# Mutating a helical minibinder against DinB

The starting design is a 68-residue helical minibinder, and its target is the bacterial damage-inducible protein DinB.

Target sequence: MKEQILETWYINNRVNLMLLDAISDKGFECTLSKRGGRNVALQFAHMHLVRLYRIENYAKDLVKDQTRIDKEKKVTRDLLKKCLNESADAMAEFIGSGIDNEGKIKGFKRGVIPMLGYLISHEAHHRGSILLTLKTCGHPMPKEVRYGIWEWNRI

Starting binder: DDADDLLSELNQQVDIAEDYGDDNEAAEEAVRIIRSAIKDLVEDDSPRGIRRARRAGRRAMRLFRSAR

The two are predicted to dock like this:
């Protein structure tokens, strides 16, 4: 059970990596916001940041050495991949600690399994926004990527 | 318990402010206030600590909503 739970989290992270590999440099700059909101690159950066915020007050050692993203500088594909892999590992360790503590986890009253669902749902919400943004800006993801992120038996 | 309930609430509020803030200065301030409230509550979960953290969270969310 613990292995399936952790693999579920890692499959979610690999979906992000599949998108990161497929998005063009121009795709990363796309935004639908008129007021300087997050472009595609910054939406991925936001996912990393939210993972760190979830952990930082309950397991500082997991986040103390994490790479931080400066949104005033260019946010590259390689930086995003590095960051998301680092925070995926930290989150897996945090989730693992909750499983080992009878499913209880600080900061999420319903327990670690509902927290896992919440985290995946949050990142899927942003992936939906990212795919819509890319399509609307003329940089749609190819079908093999759009369909491939559903193939959790192969990811 | 009341501290665990409030921690869950504050974590949801920081997610709301971070997700919908879009580099808005008031939203960034709300995030800072909530993060500080969470840290303080983890360090002091007495009834007084809970009341302070709850007030901070409410203040942050009023600030966030007023800027939207």
């Amino acid at each position: 059970m613990k292995e399936q739970i952790l693999e579920t989290w890692y499959i979610n992270n690999r979906v992000n990596l599949m998108l990161l590999d497929a998005i063009s440099d121009k795709g990363f700059e796309c935004t639908l916001s008129k007021r300087g909101g997050r472009n595609v690159a910054l939406q991925f950066a936001h996912m990393h940041l939210v993972r760190l915020y979830r952990i930082e007050n309950y397991a500082k050692d997991l986040v103390k050495d994490q790479t931080r993203i400066d949104k005033e500088k260019k946010v590259t594909r390689d930086l995003l991949k590095k960051c998301l892999n680092e925070s995926a590992d930290a989150m897996a360790e945090f989730i693992g600690s909750g499983i080992d503590n009878e499913g209880k986890i600080k900061g999420f009253k319903r327990g670690v399994i509902p927290m896992l669902g919440y985290l995946i749902s949050h990142e899927a919400h942003h992936r939906g926004s990212i795919l819509l943004t890319l399509k609307t800006c003329g940089h749609p993801m190819p079908k093999e990527v759009r369909y491939g992120i559903w193939e959790w038996n192969r990811i | 318990d009341d501290a665990d309930d409030l921690l869950s609430e504050l974590n949801q509020q920081v997610d709301i402010a971070e997700d919908y803030g879009d580099d808005n200065e008031a939203a960034e301030e709300a995030v800072r206030i909530i993060r500080s409230a969470i840290k303080d509550l983890v360090e002091d979960d007495s009834p007084r600590g809970i009341r302070r953290a709850r007030r901070a969270g409410r203040r942050a969310m009023r600030l966030f909503r007023s800027a939207r």

All structures and binding outcomes here come from computation, not from experiment.

The binder's first helix supplies much of the interface. Its Asp4, Asp5 and Ser8 meet the target loop running from Lys106 to Lys109, Asn11 and Asp15 lie against target Arg54, and Glu18 and Asp19 reach target Arg38 and a cluster of histidines. The binder's following loop and second helix cover target Gly37, Lys71 and the stretch from Tyr53 to Tyr58.

Each design is made from, and compared with, the best one so far, which we call the template.

## D4G/L7V

Our calculations indicate that D4G/L7V disfavors complex formation. In the template's first helix, Asp4 forms a salt bridge with target Lys106, and Leu7 rests against target Tyr58. Glycine cannot make that bridge, and both new residues are poorer helix formers. The variant has no reliable modelled pose, and either mutation could be responsible.

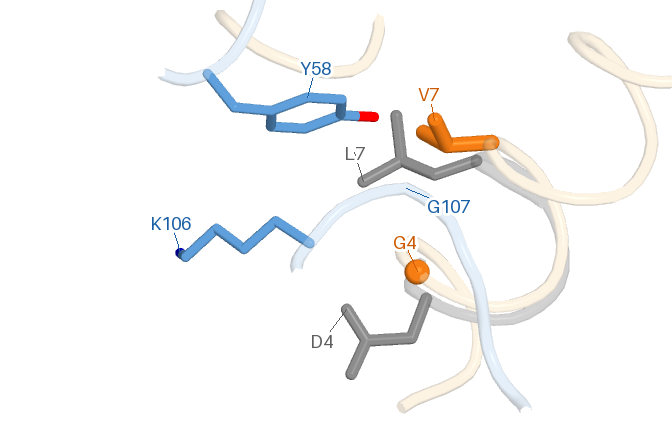
D4G/L7V near target Tyr58, Lys106 and Gly107, with old side chains in gray, new ones in orange and target residues in blue. The close-ups each come from a single predicted structure, whose polar contacts are dashed; some don't hold up in repeat predictions, and the text doesn't count them.

## S8L

When S8L is applied, the predicted interaction weakens greatly. Binder Ser8 hydrogen-bonds to the backbone of target Lys109. Leucine has no hydroxyl and needs more room, which may explain why the binder can no longer be placed with confidence.

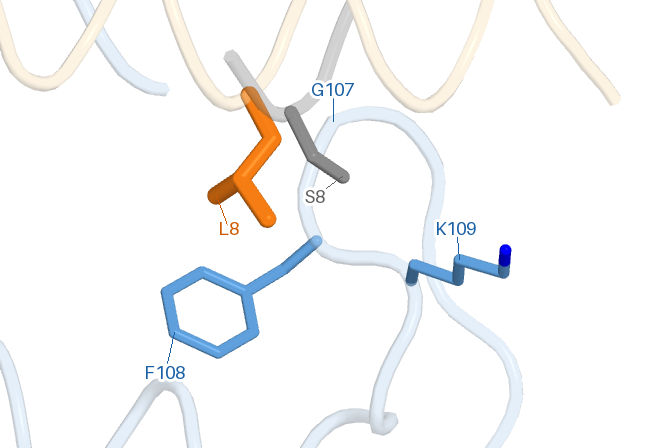
S8L beside target Gly107, Phe108 and Lys109.

## D22S/V42G

D22S/V42G probably impairs binding, according to the model. Asp22, in the binder's loop, touches target Gly37, while Val42, in the second helix, touches target Tyr58. Serine removes a charge, and glycine removes a nonpolar side chain. No dependable pose emerges to tell us which matters more.

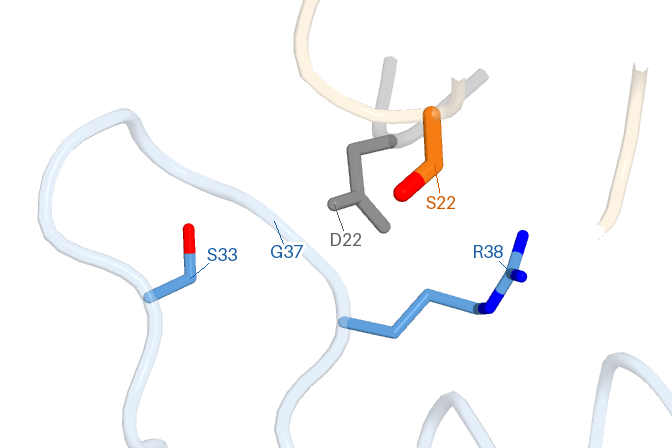
D22S beside target Ser33, Gly37 and Arg38.

## D19N/R35I

One would expect the D19N/R35I variant to bind more weakly than the template. Binder Asp19 hydrogen-bonds to target His46, His122 and His126, and asparagine replaces one of its acceptor oxygens with a donor. Binder Arg35 lies along target Tyr53 and pairs with Glu56, a charge pairing isoleucine cannot make. Either loss could contribute, though the variant's placement is uncertain.

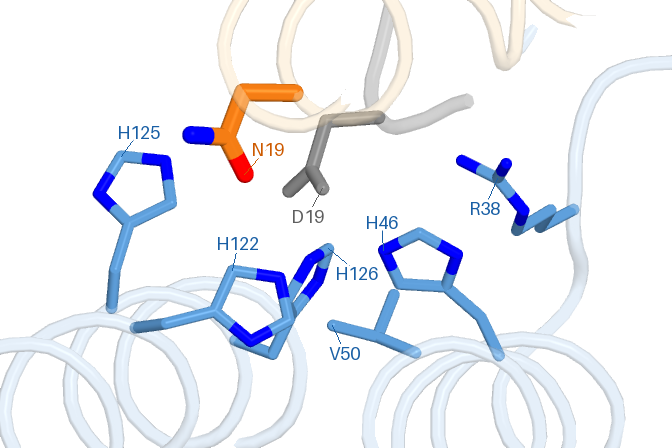
D19N near target Arg38, His46, His122, His125 and His126.

## L7M/D15N

Our calculations indicate that L7M/D15N strongly disfavors the complex, leaving no trustworthy pose. Methionine is a more flexible replacement for binder Leu7 beside target Tyr58. Binder Asp15 forms a salt bridge with target Arg54 and a hydrogen bond with Tyr118, and asparagine gives up the charge. Losing the bridge is a plausible cause, but the mutations are not separated.

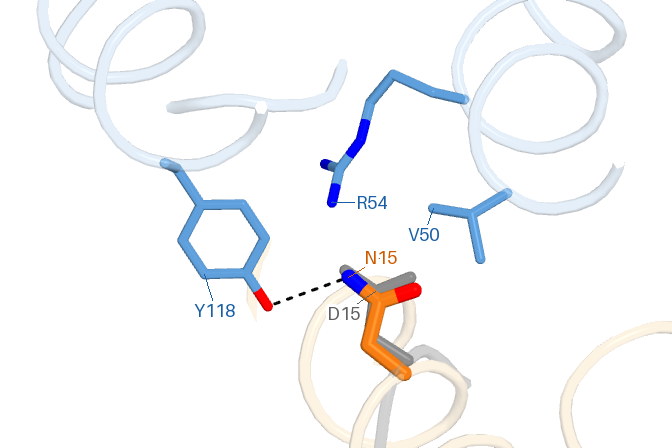
D15N beside target Val50, Arg54 and Tyr118.

## E18D

With E18D applied, binding is predicted to strengthen. Binder Asp18 keeps the salt bridge and backbone hydrogen bond that Glu18 makes with target Arg38, but no longer leans on His46. Binder Asp19 loses some contacts, while Asp22 gains a hydrogen bond to the Arg38 backbone and Ser8 settles against target Lys109. The shorter acid may let the neighboring loop fit more closely around Arg38. This design becomes the template.

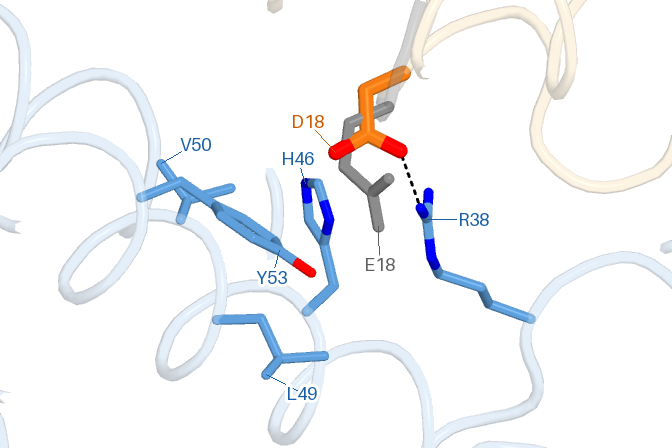
E18D near target Arg38, His46 and Tyr53.

## N11F/E28A

N11F/E28A probably impairs the modelled binding. Binder Asn11 hydrogen-bonds to target Tyr58 and the Gly107 backbone, whereas Phe11 offers only packing, against Tyr53 and Arg54. In the second helix, Ala28 gives up the salt bridge from Glu28 to target Lys71. The pose shifts, and the new contacts apparently do not make up for the lost ones.

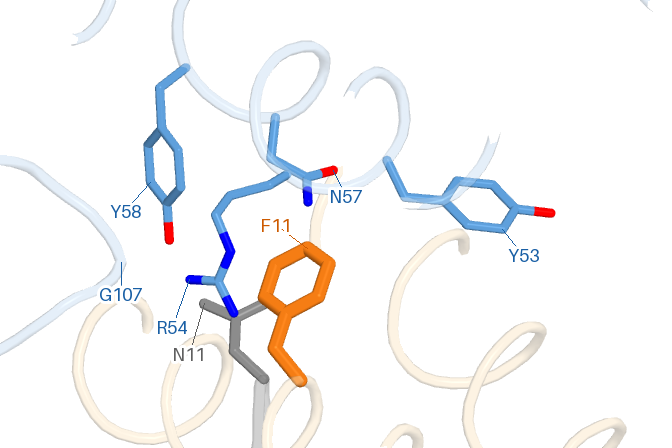
N11F among target Tyr53, Arg54, Asn57, Tyr58 and Gly107.

## N11F/G57Y

One would expect N11F/G57Y to bind less tightly than the template. Binder Phe11 touches target Arg54, Tyr58 and Gly107 but lacks the asparagine's hydrogen bonds, and binder Ser8 loses its packing against Lys109. Binder position 57, in the third helix, makes no lasting target contact as glycine or tyrosine. Suspicion therefore falls on Phe11 in these surroundings, although an effect of Tyr57 on the fold remains possible.

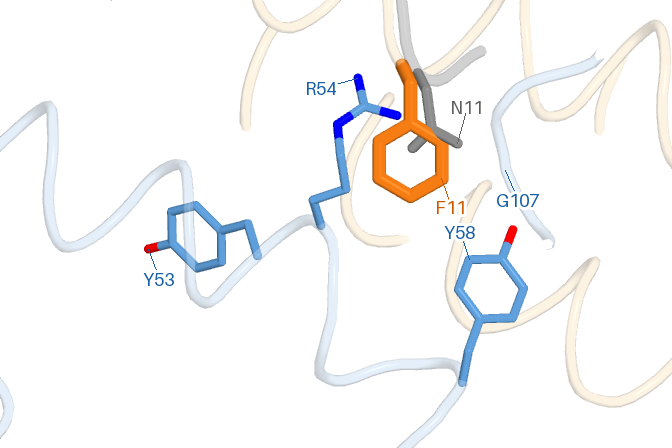
N11F beside target Tyr53, Arg54, Tyr58 and Gly107.

## S8W/D15L

Our calculations indicate that S8W/D15L heavily disfavors complex formation. Tryptophan puts a large ring where binder Ser8 meets the backbone of target Lys109, and leucine removes the polar bonds from binder Asp15 to target Arg54 and Tyr118. No convincing pose is found. Given S8L, bulk at position 8 might be enough to explain this.

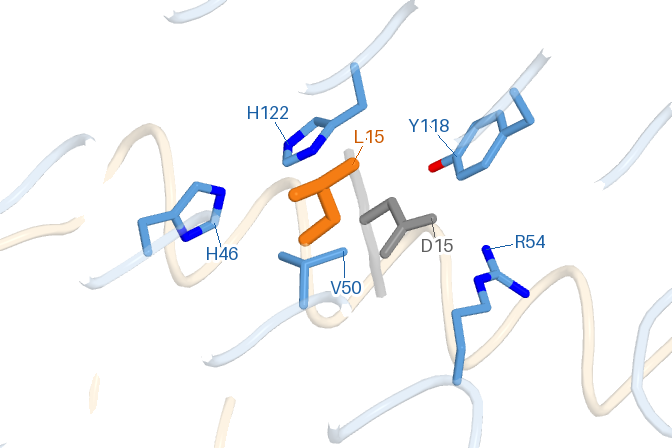
D15L near target Val50, Arg54, Tyr118 and His122.

## R35Y

When R35Y is applied, predicted binding falls sharply. In this template, binder Arg35 lies against target Tyr53. A rigid ring may fit there less well than a long, flexible, charged chain, but the variant's pose is too uncertain to show why.

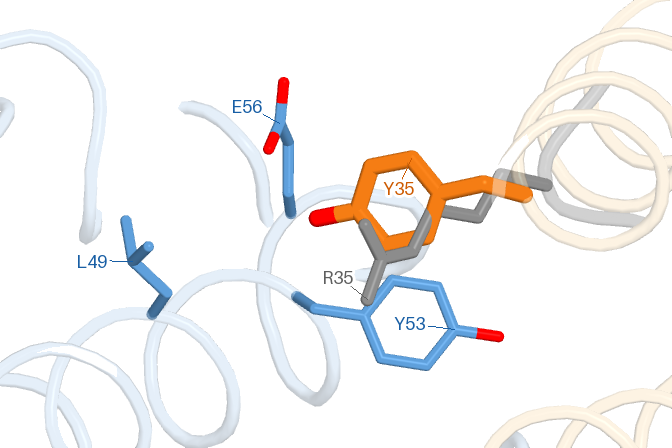
R35Y beside target Leu49, Tyr53 and Glu56.

## N11F/D22S

N11F/D22S is likely to impair binding, the model suggests. Binder Phe11 again trades hydrogen bonds for packing, here with target Tyr53, Arg54, Tyr58 and Gly107. Binder Ser22 still touches target Arg38 but lacks the salt bridge and hydrogen bond of Asp22, and the bridge from binder Asp4 to Lys106 also goes. The polar losses seem to outweigh the added contacts.

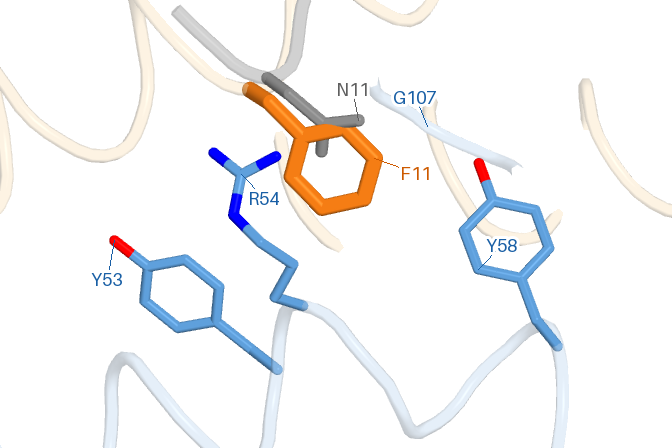
N11F with target Tyr53, Arg54, Tyr58 and Gly107.

## D22E/R35M

One would expect D22E/R35M to hold the target more weakly than the template does. The pose shifts, and binder Glu22 leaves target Gly37 and Arg38 for Gln43, His126 and Ser129. Binder Met35 meets target Leu49 and Val50 as well as Tyr53. Meanwhile, binder Asp5 and Ser8 lose contacts with target Lys109, so the new fit may come at the expense of the first helix's anchor.

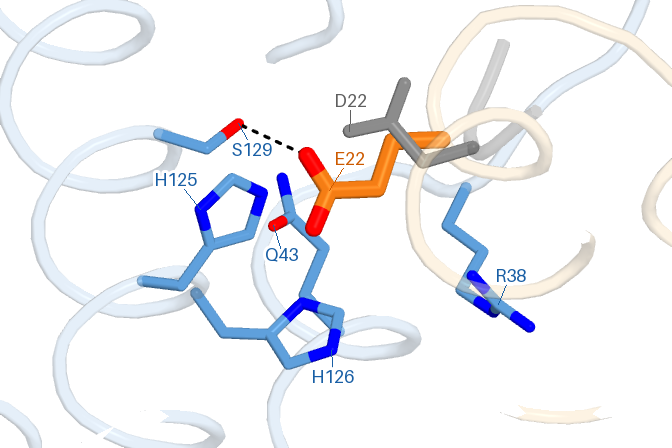
D22E near target Arg38, Gln43, His126 and Ser129, with the old binder laid onto the new pose.

## D15V

Our calculations indicate that D15V strongly disfavors the complex, and its placement becomes unreliable. Valine can replace neither the salt bridge from binder Asp15 to target Arg54 nor the hydrogen bond to Tyr118. This single mutation suggests that those bonds matter in the present template, where the adjacent helical turn carries the polar Asn11.

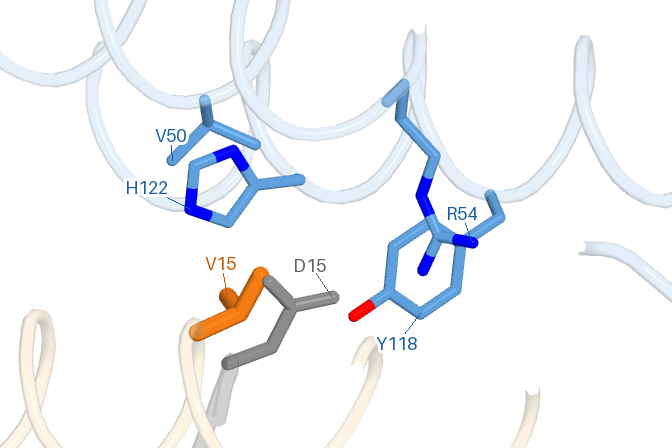
D15V beside target Val50, Arg54, Tyr118 and His122.

## N11F/D15V

When N11F/D15V is applied, predicted binding strengthens greatly. Binder Phe11 still touches target Arg54 but now reaches Phe108 and Tyr118, while Val15 only grazes Val50, Tyr118 and His122. Binder Gln12 gains contact with Tyr118, Asp18 hydrogen-bonds to His46, and Asp4 exchanges its Lys106 salt bridge for a hydrogen bond to the Gly107 backbone.

Valine alone fares much worse, and every design pairing Phe11 with Asp15 falls behind, so the mutations appear to depend on each other. Removing the aspartate may open the ring's way to the target's aromatic residues, replacing a polar network with a nonpolar patch. Both mutations enter the template.

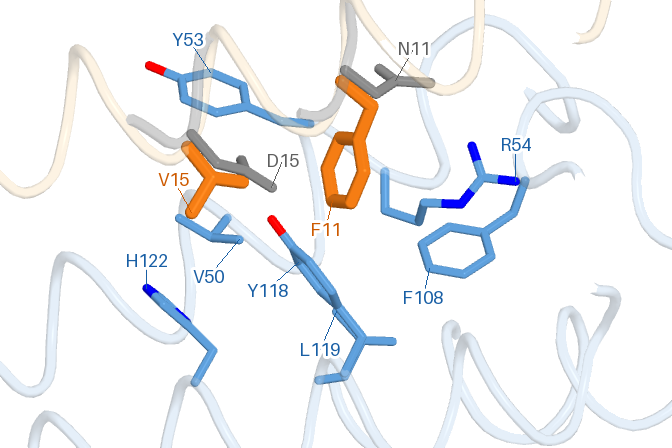
N11F/D15V among target Val50, Tyr53, Arg54, Phe108, Tyr118 and His122.

## Q12H

Q12H probably makes little difference to predicted binding. Binder His12 rests against target Tyr118 just as Gln12 does, and one polar side chain seems to serve as well as the other. The template keeps glutamine.

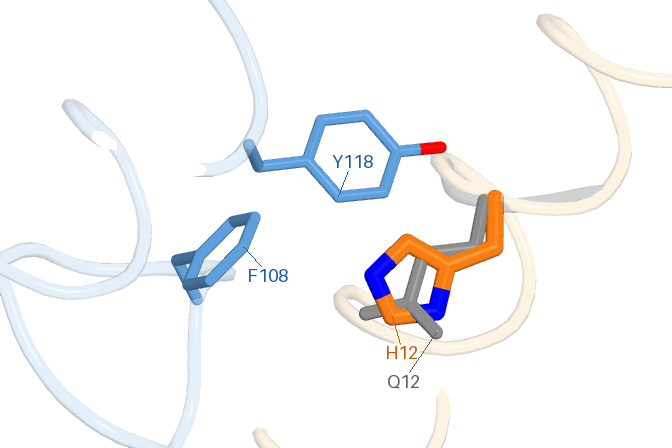
Q12H beside target Phe108 and Tyr118.

## L7A/Q12M

One would expect L7A/Q12M to bind more tightly than the template. Binder Met12 touches target Phe108 as well as Tyr118, plausibly extending the nonpolar patch around Phe11. Binder Leu7 contacts target Tyr58 and Lys106, whereas Ala7 only brushes Tyr58 and Gly107, and binder Asp4 now lies against Lys106. We cannot assign the gain to either mutation, and both are kept.

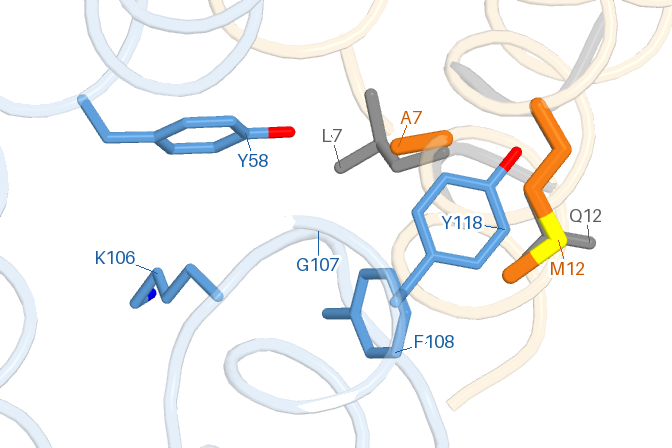
L7A/Q12M near target Tyr58, Lys106, Gly107, Phe108 and Tyr118.

## What the target wants from a binder

The best design carries L7A/N11F/Q12M/D15V/E18D. It has a confidently modelled interface and is predicted to bind far better than the starting design.

Final binder: DDADDLASELFMQVVIADDYGDDNEAAEEAVRIIRSAIKDLVEDDSPRGIRRARRAGRRAMRLFRSAR

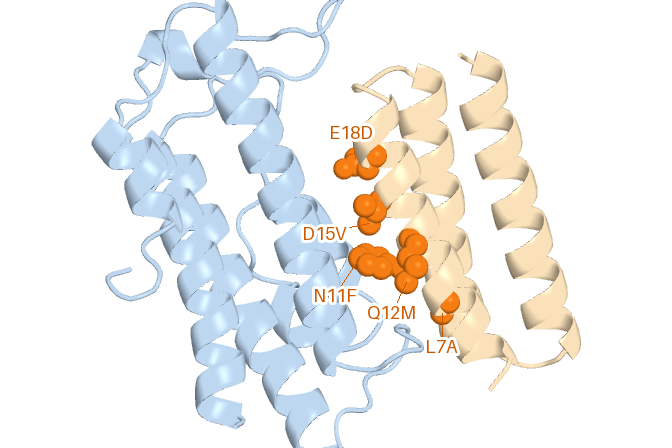
The final complex, with the target in pale blue, the binder in pale orange and side chains that differ from the start as orange spheres.

The predictions favor a nonpolar center on the binder's first helix, with Phe11, Met12 and Val15 gathered around target Tyr118 and the first two also reaching Phe108. Phe11 and Val15 should be introduced together, and alanine suffices at position 7 alongside Met12.

Polar anchors flank this center. At one end, the predictions favor the small Ser8 against the backbone of target Lys109, supported by Asp4 and Asp5. At the other, they favor short acids, with binder Asp18 and Asp22 at target Arg38 and Asp19 at the histidines. On the second helix, Arg35 stays beside target Tyr53 and Glu56. Binder Glu28 and Val42 also remain, though they were changed only alongside other mutations.

The changes to avoid, by these predictions, are bulk at position 8, tyrosine at position 35, and removal of Asp15 while Asn11 remains.